# Antibody variants against a DUF4907 domain-containing protein

The target was a DUF4907 domain-containing protein from Bacteroidota.

Target sequence: MKQQTLFFIILIVTSTSIFKLYNNTNHNYSLKTFKVNNGWGYSIYKKEKLIIKQEIIPSIQSKRSFTTEKEAVVIAKLMIEKLKNNKIPSISYKELQLNGINL

Starting antibody Fv, with heavy (HC) and light (LC) chains each numbered sequentially: VH: EVQLVQSGAEVKKPGSSVKVSCKASGGSFESVLISWVRQAPGQGLEWMGGIFPVLGKTNYAQKFQGRVTITADESTSTAYMELSSLRSEDTAVYYCARLSGNSSKNPAPSWGQGTLVTVSS VL: NFMLTQPHSVSESPGKTVTISCTRSSGDIRDNYVYWYQQRPGSAPTTVIYRGTNRPSGVPDRFSGSIDSSSNSASLTISGLKTEDEADYYCQSYDNDAEQWVFGGGTKLTVL

All structures and outcomes described here were predicted by computation, not measured by experiment.

## Step 1: LC position 31

Swapping D to L at LC position 31 was expected to give a far weaker binder than the start. The aspartate had hydrogen-bonded to the backbone of target K94, while its own backbone paired with target Y93. With leucine, the complex could not be modelled reliably, so its contacts were unknown.

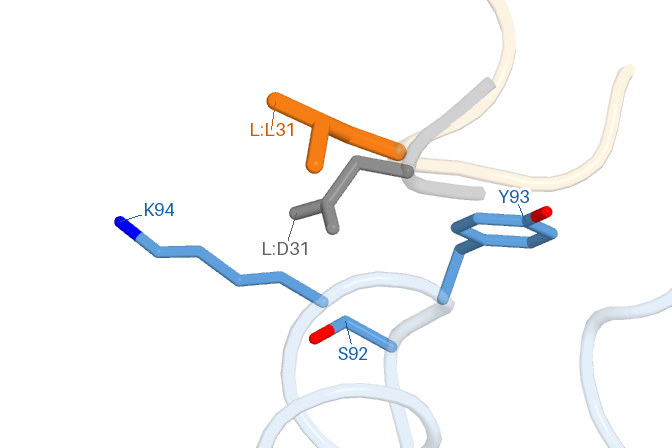
D (gray) to L (orange) at LC position 31, with target S92, Y93 and K94 in blue. Each close-up shows one of several predicted models, with close polar atoms joined by dashes; some don't hold up in repeat predictions, and the text doesn't count them.

## Step 2: HC position 101

G to L at HC position 101 was expected to make a far stronger binder, and was carried forward. Glycine had made no consistent contact. Leucine nestled against target I52 and P89 and formed a backbone hydrogen bond with target K53, probably filling a vacant hydrophobic space. HC S31 also gained contacts with target L50 and I51.

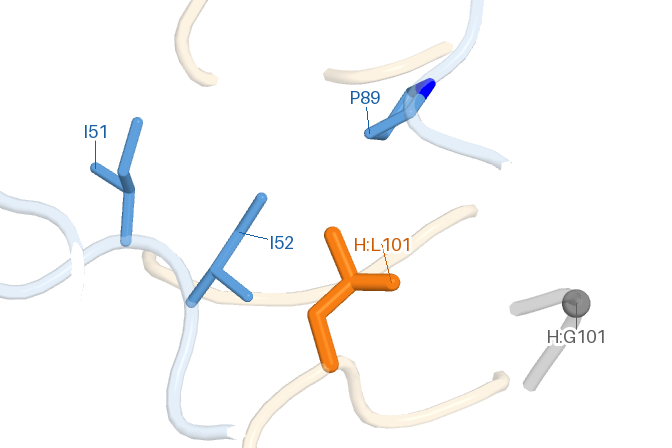
G to L at HC position 101, the old binder overlaid on the new pose, with target I51, I52 and P89.

## Step 3: LC position 96

With N to S at LC position 96, expected binding roughly matched the best design so far, which was retained. Asparagine had hydrogen-bonded to target S90 and touched target S92. Serine only grazed them, suggesting that those contacts contributed little.

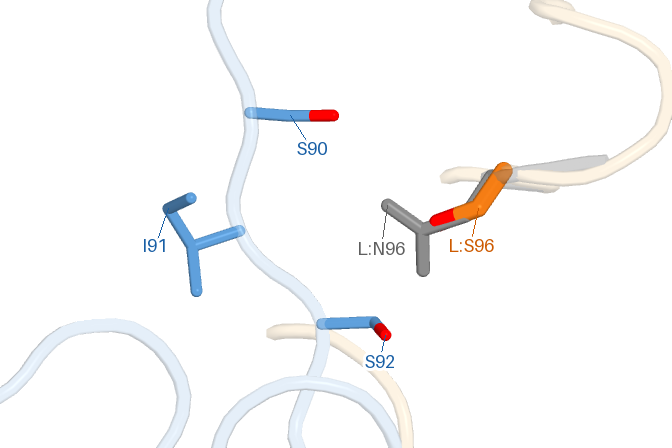
N to S at LC position 96, with target S90, I91 and S92.

## Step 4: LC position 96

A weaker binder was expected from N to D at LC position 96, so asparagine stayed. Aspartate kept the bond to target S90 but lost contact with target S92, and LC E99 stopped resting against target I88. Since serine was tolerated, the added negative charge may have been responsible.

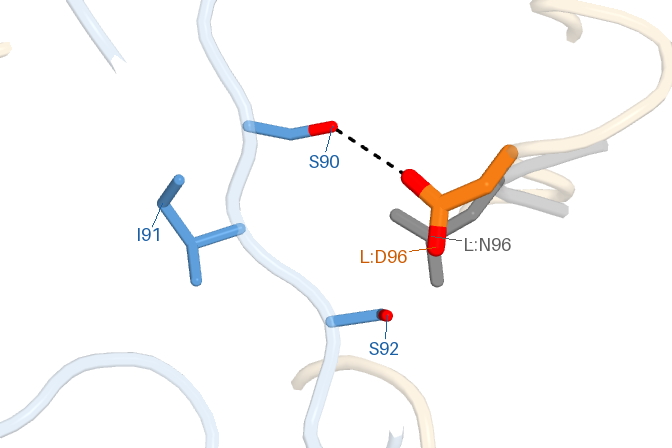
N to D at LC position 96, with target S90, I91 and S92.

## Step 5: LC position 54

The swap of N to E at LC position 54 was expected to yield a stronger binder, and was kept. Asparagine had simply lain against target K63. Glutamate preserved that contact and added a salt bridge, so complementary charge probably explained the gain.

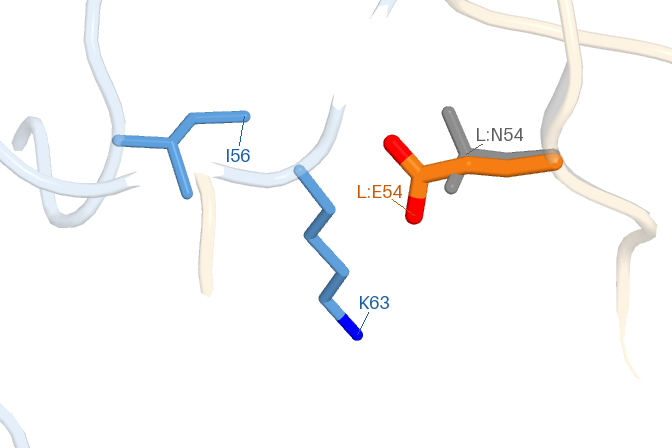
N to E at LC position 54, with target I56 and K63.

## Step 6: LC position 33

Y to L at LC position 33 was expected to produce a weaker binder and was dropped. Tyrosine had covered target P58, S59 and I60 and hydrogen-bonded to the backbone of target I57 and S59. Leucine touched only target S59 and I60, suggesting that this loop favored the ring and its hydroxyl.

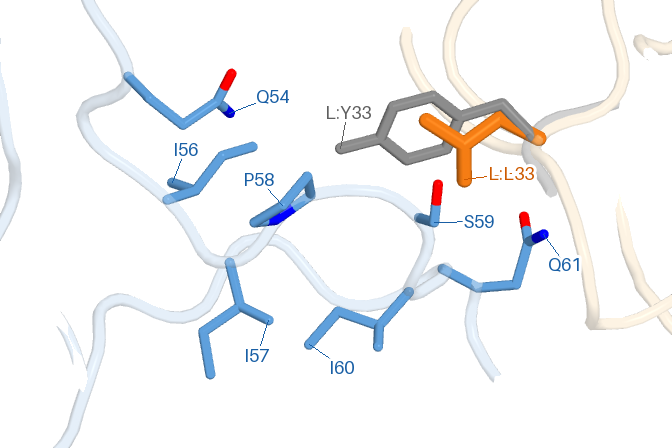
Y to L at LC position 33, with target I57, P58, S59 and I60.

## Step 7: HC position 30

Expected binding hardly changed with E to Q at HC position 30, and glutamate remained. Both residues lay against target K49. Glutamine added a hydrogen bond to the backbone of target L50, without evident benefit.

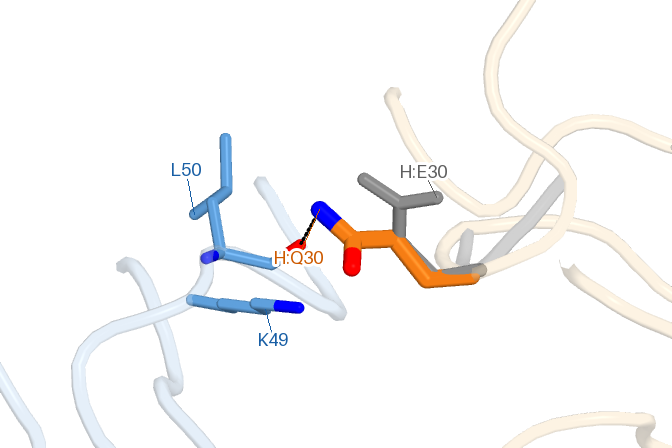
E to Q at HC position 30, with target K49 and L50.

## Step 8: LC position 30

After R to P at LC position 30, the design was expected to be a far weaker binder and was discarded. Arginine had leaned on target Y93, whereas proline made no lasting contact. The pose shifted, and HC S31 and L33 lost contacts with target I51 and P89, respectively. Proline's restricted backbone may have distorted the first LC binding loop.

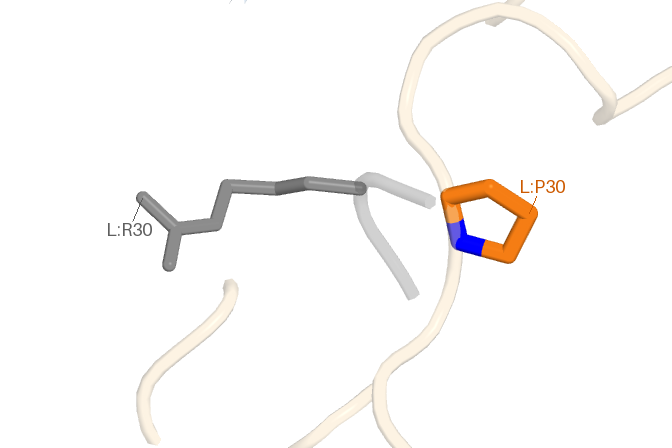
R to P at LC position 30, the old binder overlaid on the new pose, with no target residue near enough to draw.

## Step 9: HC position 101

L to Y at HC position 101 was expected to give a far weaker binder, so leucine stayed. Tyrosine kept the same contacts with target I52, K53 and P89, which left the drop unexplained. Its bulk may have disturbed other residues, since HC L33 lost contact with target P89, and HC F52 with target L83.

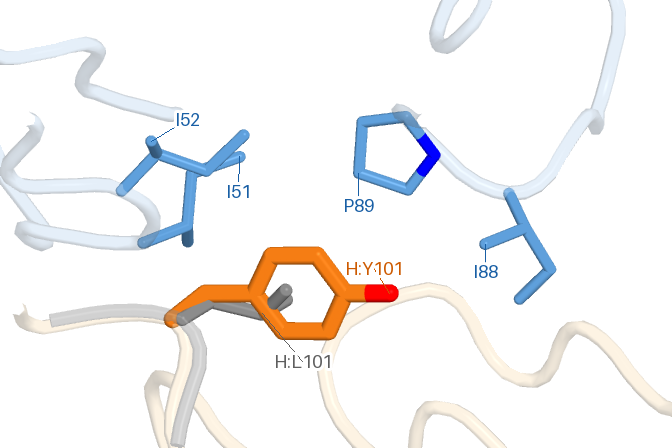
L to Y at HC position 101, with target I51, I52, I88 and P89.

## Step 10: HC position 103

Changing S to N at HC position 103 made for a weaker predicted binder, which was set aside. Both residues hydrogen-bonded to the backbone of target K53 and E55. Asparagine also bonded to target Q54 and pressed against target E55, which HC S104 no longer touched. The larger side chain possibly crowded the loop.

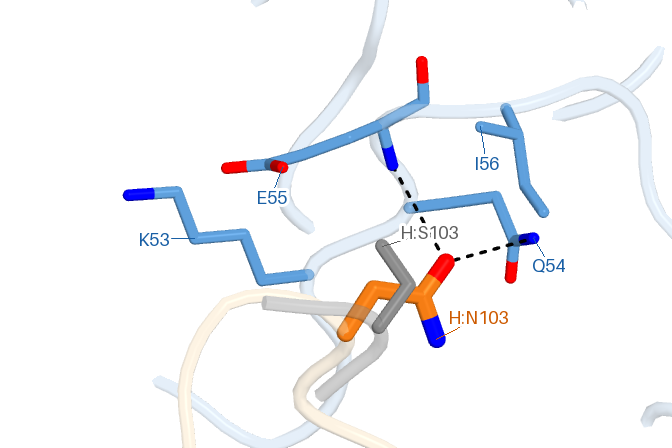
S to N at HC position 103, with target K53, Q54 and E55.

## Step 11: LC position 31

A comparable binder was expected from D to E at LC position 31, and aspartate was retained. Glutamate preserved the hydrogen bonds to target Y93 and K94 and added surface contact with target S92 and K94. Either carboxylate apparently suited the site.

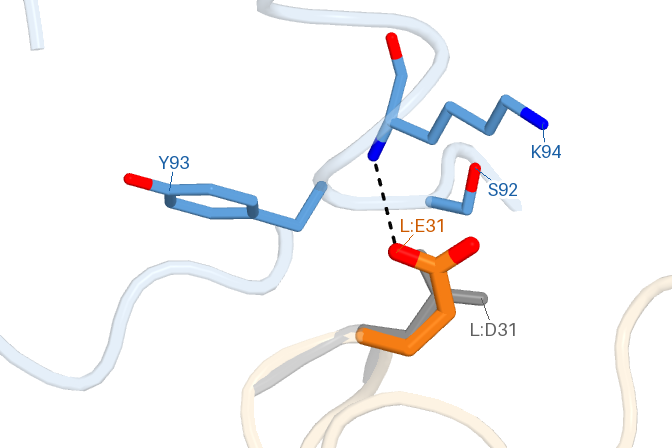
D to E at LC position 31, the old binder overlaid on the new pose, with target S92, Y93 and K94.

## Step 12: LC position 33

With Y to P at LC position 33, the variant was expected to be a weaker binder and was not kept. Of tyrosine's contacts, proline retained only a touch on target S59, and the salt bridge between LC E54 and target K63 disappeared. Like leucine, proline lacked the ring and hydroxyl, probably to its cost.

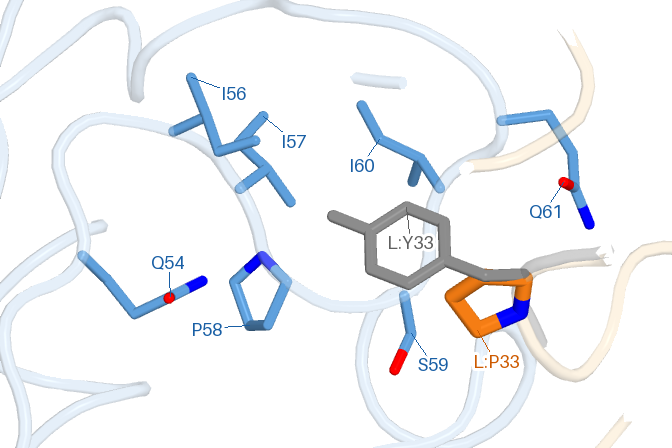
Y to P at LC position 33, with target I57, P58, S59 and I60.

## Step 13: LC position 30

R to Q at LC position 30 left expected binding about level, so arginine stayed. Glutamine met target Y93 as arginine had, suggesting that proline's penalty came from its geometry rather than the missing charge.

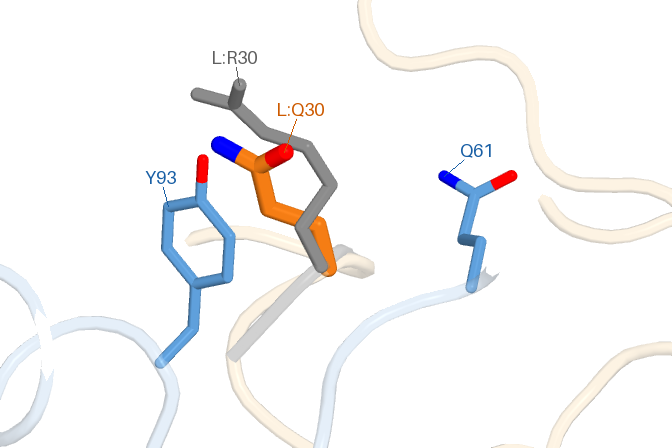
R to Q at LC position 30, with target Q61 and Y93.

## Step 14: LC position 31

Swapping D to T at LC position 31 was expected to make a weaker binder, and aspartate remained. Threonine kept the backbone pairing with target Y93 but lost the bond to target K94. Alongside the leucine and glutamate results, this suggested that a carboxylate mattered here.

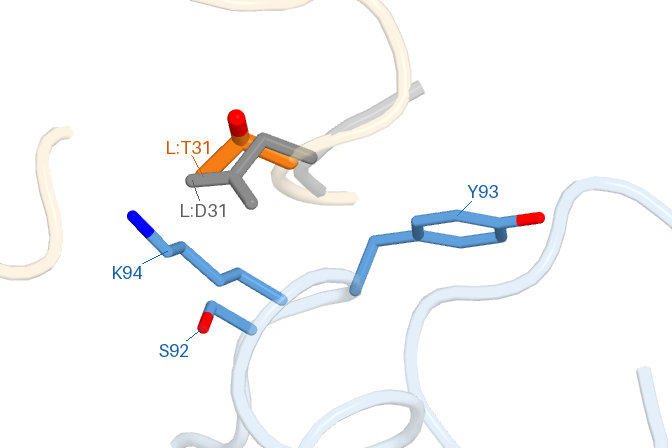
D to T at LC position 31, with target S92, Y93 and K94.

## Step 15: LC position 52

The variant with G to H at LC position 52 was expected to bind much like the best design so far, and was not adopted. Glycine had scarcely reached target Q61, while histidine rested against it and bonded to the backbone of target S59. LC N32 lost its bonds to both residues, perhaps cancelling the gain.

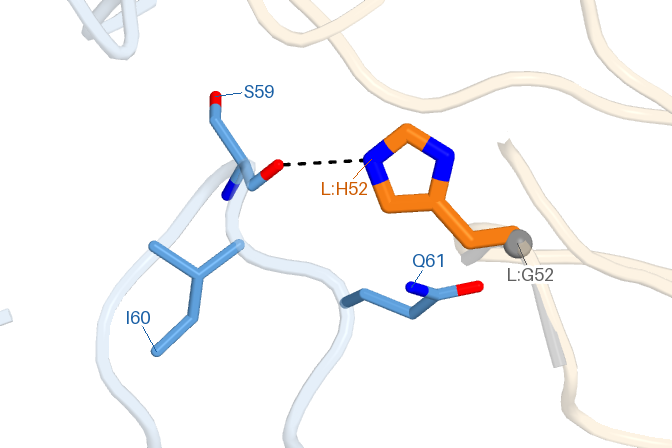
G to H at LC position 52, with target S59, I60 and Q61.

## Step 16: HC position 57

From K to I at HC position 57, a stronger binder was expected, and the swap was kept. Lysine had touched target N86 and I88, and isoleucine additionally reached target L83 and K87. An uncharged, branched side chain probably suited this partly hydrophobic patch, which already held a lysine. Elsewhere, HC E74 gained a salt bridge with target K49.

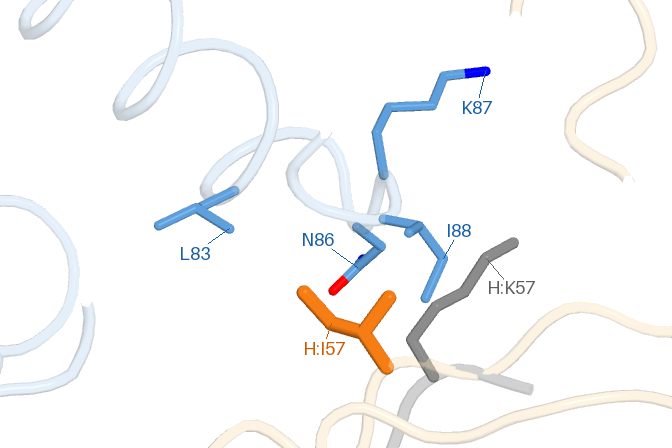
K to I at HC position 57, with target L83, N86, K87 and I88.

## The resulting design

The best design overall combined G to L at HC position 101, N to E at LC position 54 and K to I at HC position 57. It was expected to be a far stronger binder than the start, and its interface was modelled with confidence.

Final sequence: VH: EVQLVQSGAEVKKPGSSVKVSCKASGGSFESVLISWVRQAPGQGLEWMGGIFPVLGITNYAQKFQGRVTITADESTSTAYMELSSLRSEDTAVYYCARLSLNSSKNPAPSWGQGTLVTVSS VL: NFMLTQPHSVSESPGKTVTISCTRSSGDIRDNYVYWYQQRPGSAPTTVIYRGTERPSGVPDRFSGSIDSSSNSASLTISGLKTEDEADYYCQSYDNDAEQWVFGGGTKLTVL

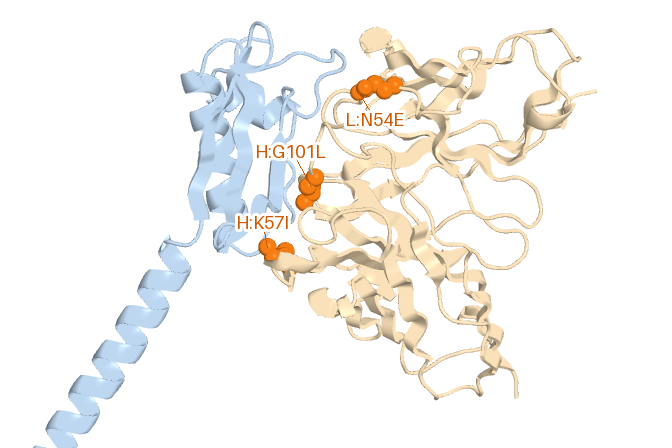
The whole final complex, with the target pale blue, the binder pale orange and side chains differing from the start as orange spheres.

Against this target, the predictions favored medium-sized aliphatic side chains at two HC positions: leucine at 101, against target I52 and P89, and isoleucine at 57, against target L83 and I88. At HC 103, beside the target backbone, they preferred serine to asparagine.

On the LC, they favored a carboxylate at 31 for the backbone of target K94, tyrosine at 33 for the target loop from I57 to S59, and glutamate at 54 opposite target K63. HC 30 and LC 30, 52 and 96 each tolerated a polar alternative without gain.

The predictions weighed most heavily against glycine or tyrosine at HC 101, leucine at LC 31 and proline at LC 30. They also disfavored threonine at LC 31, leucine or proline at LC 33, and aspartate at LC 96.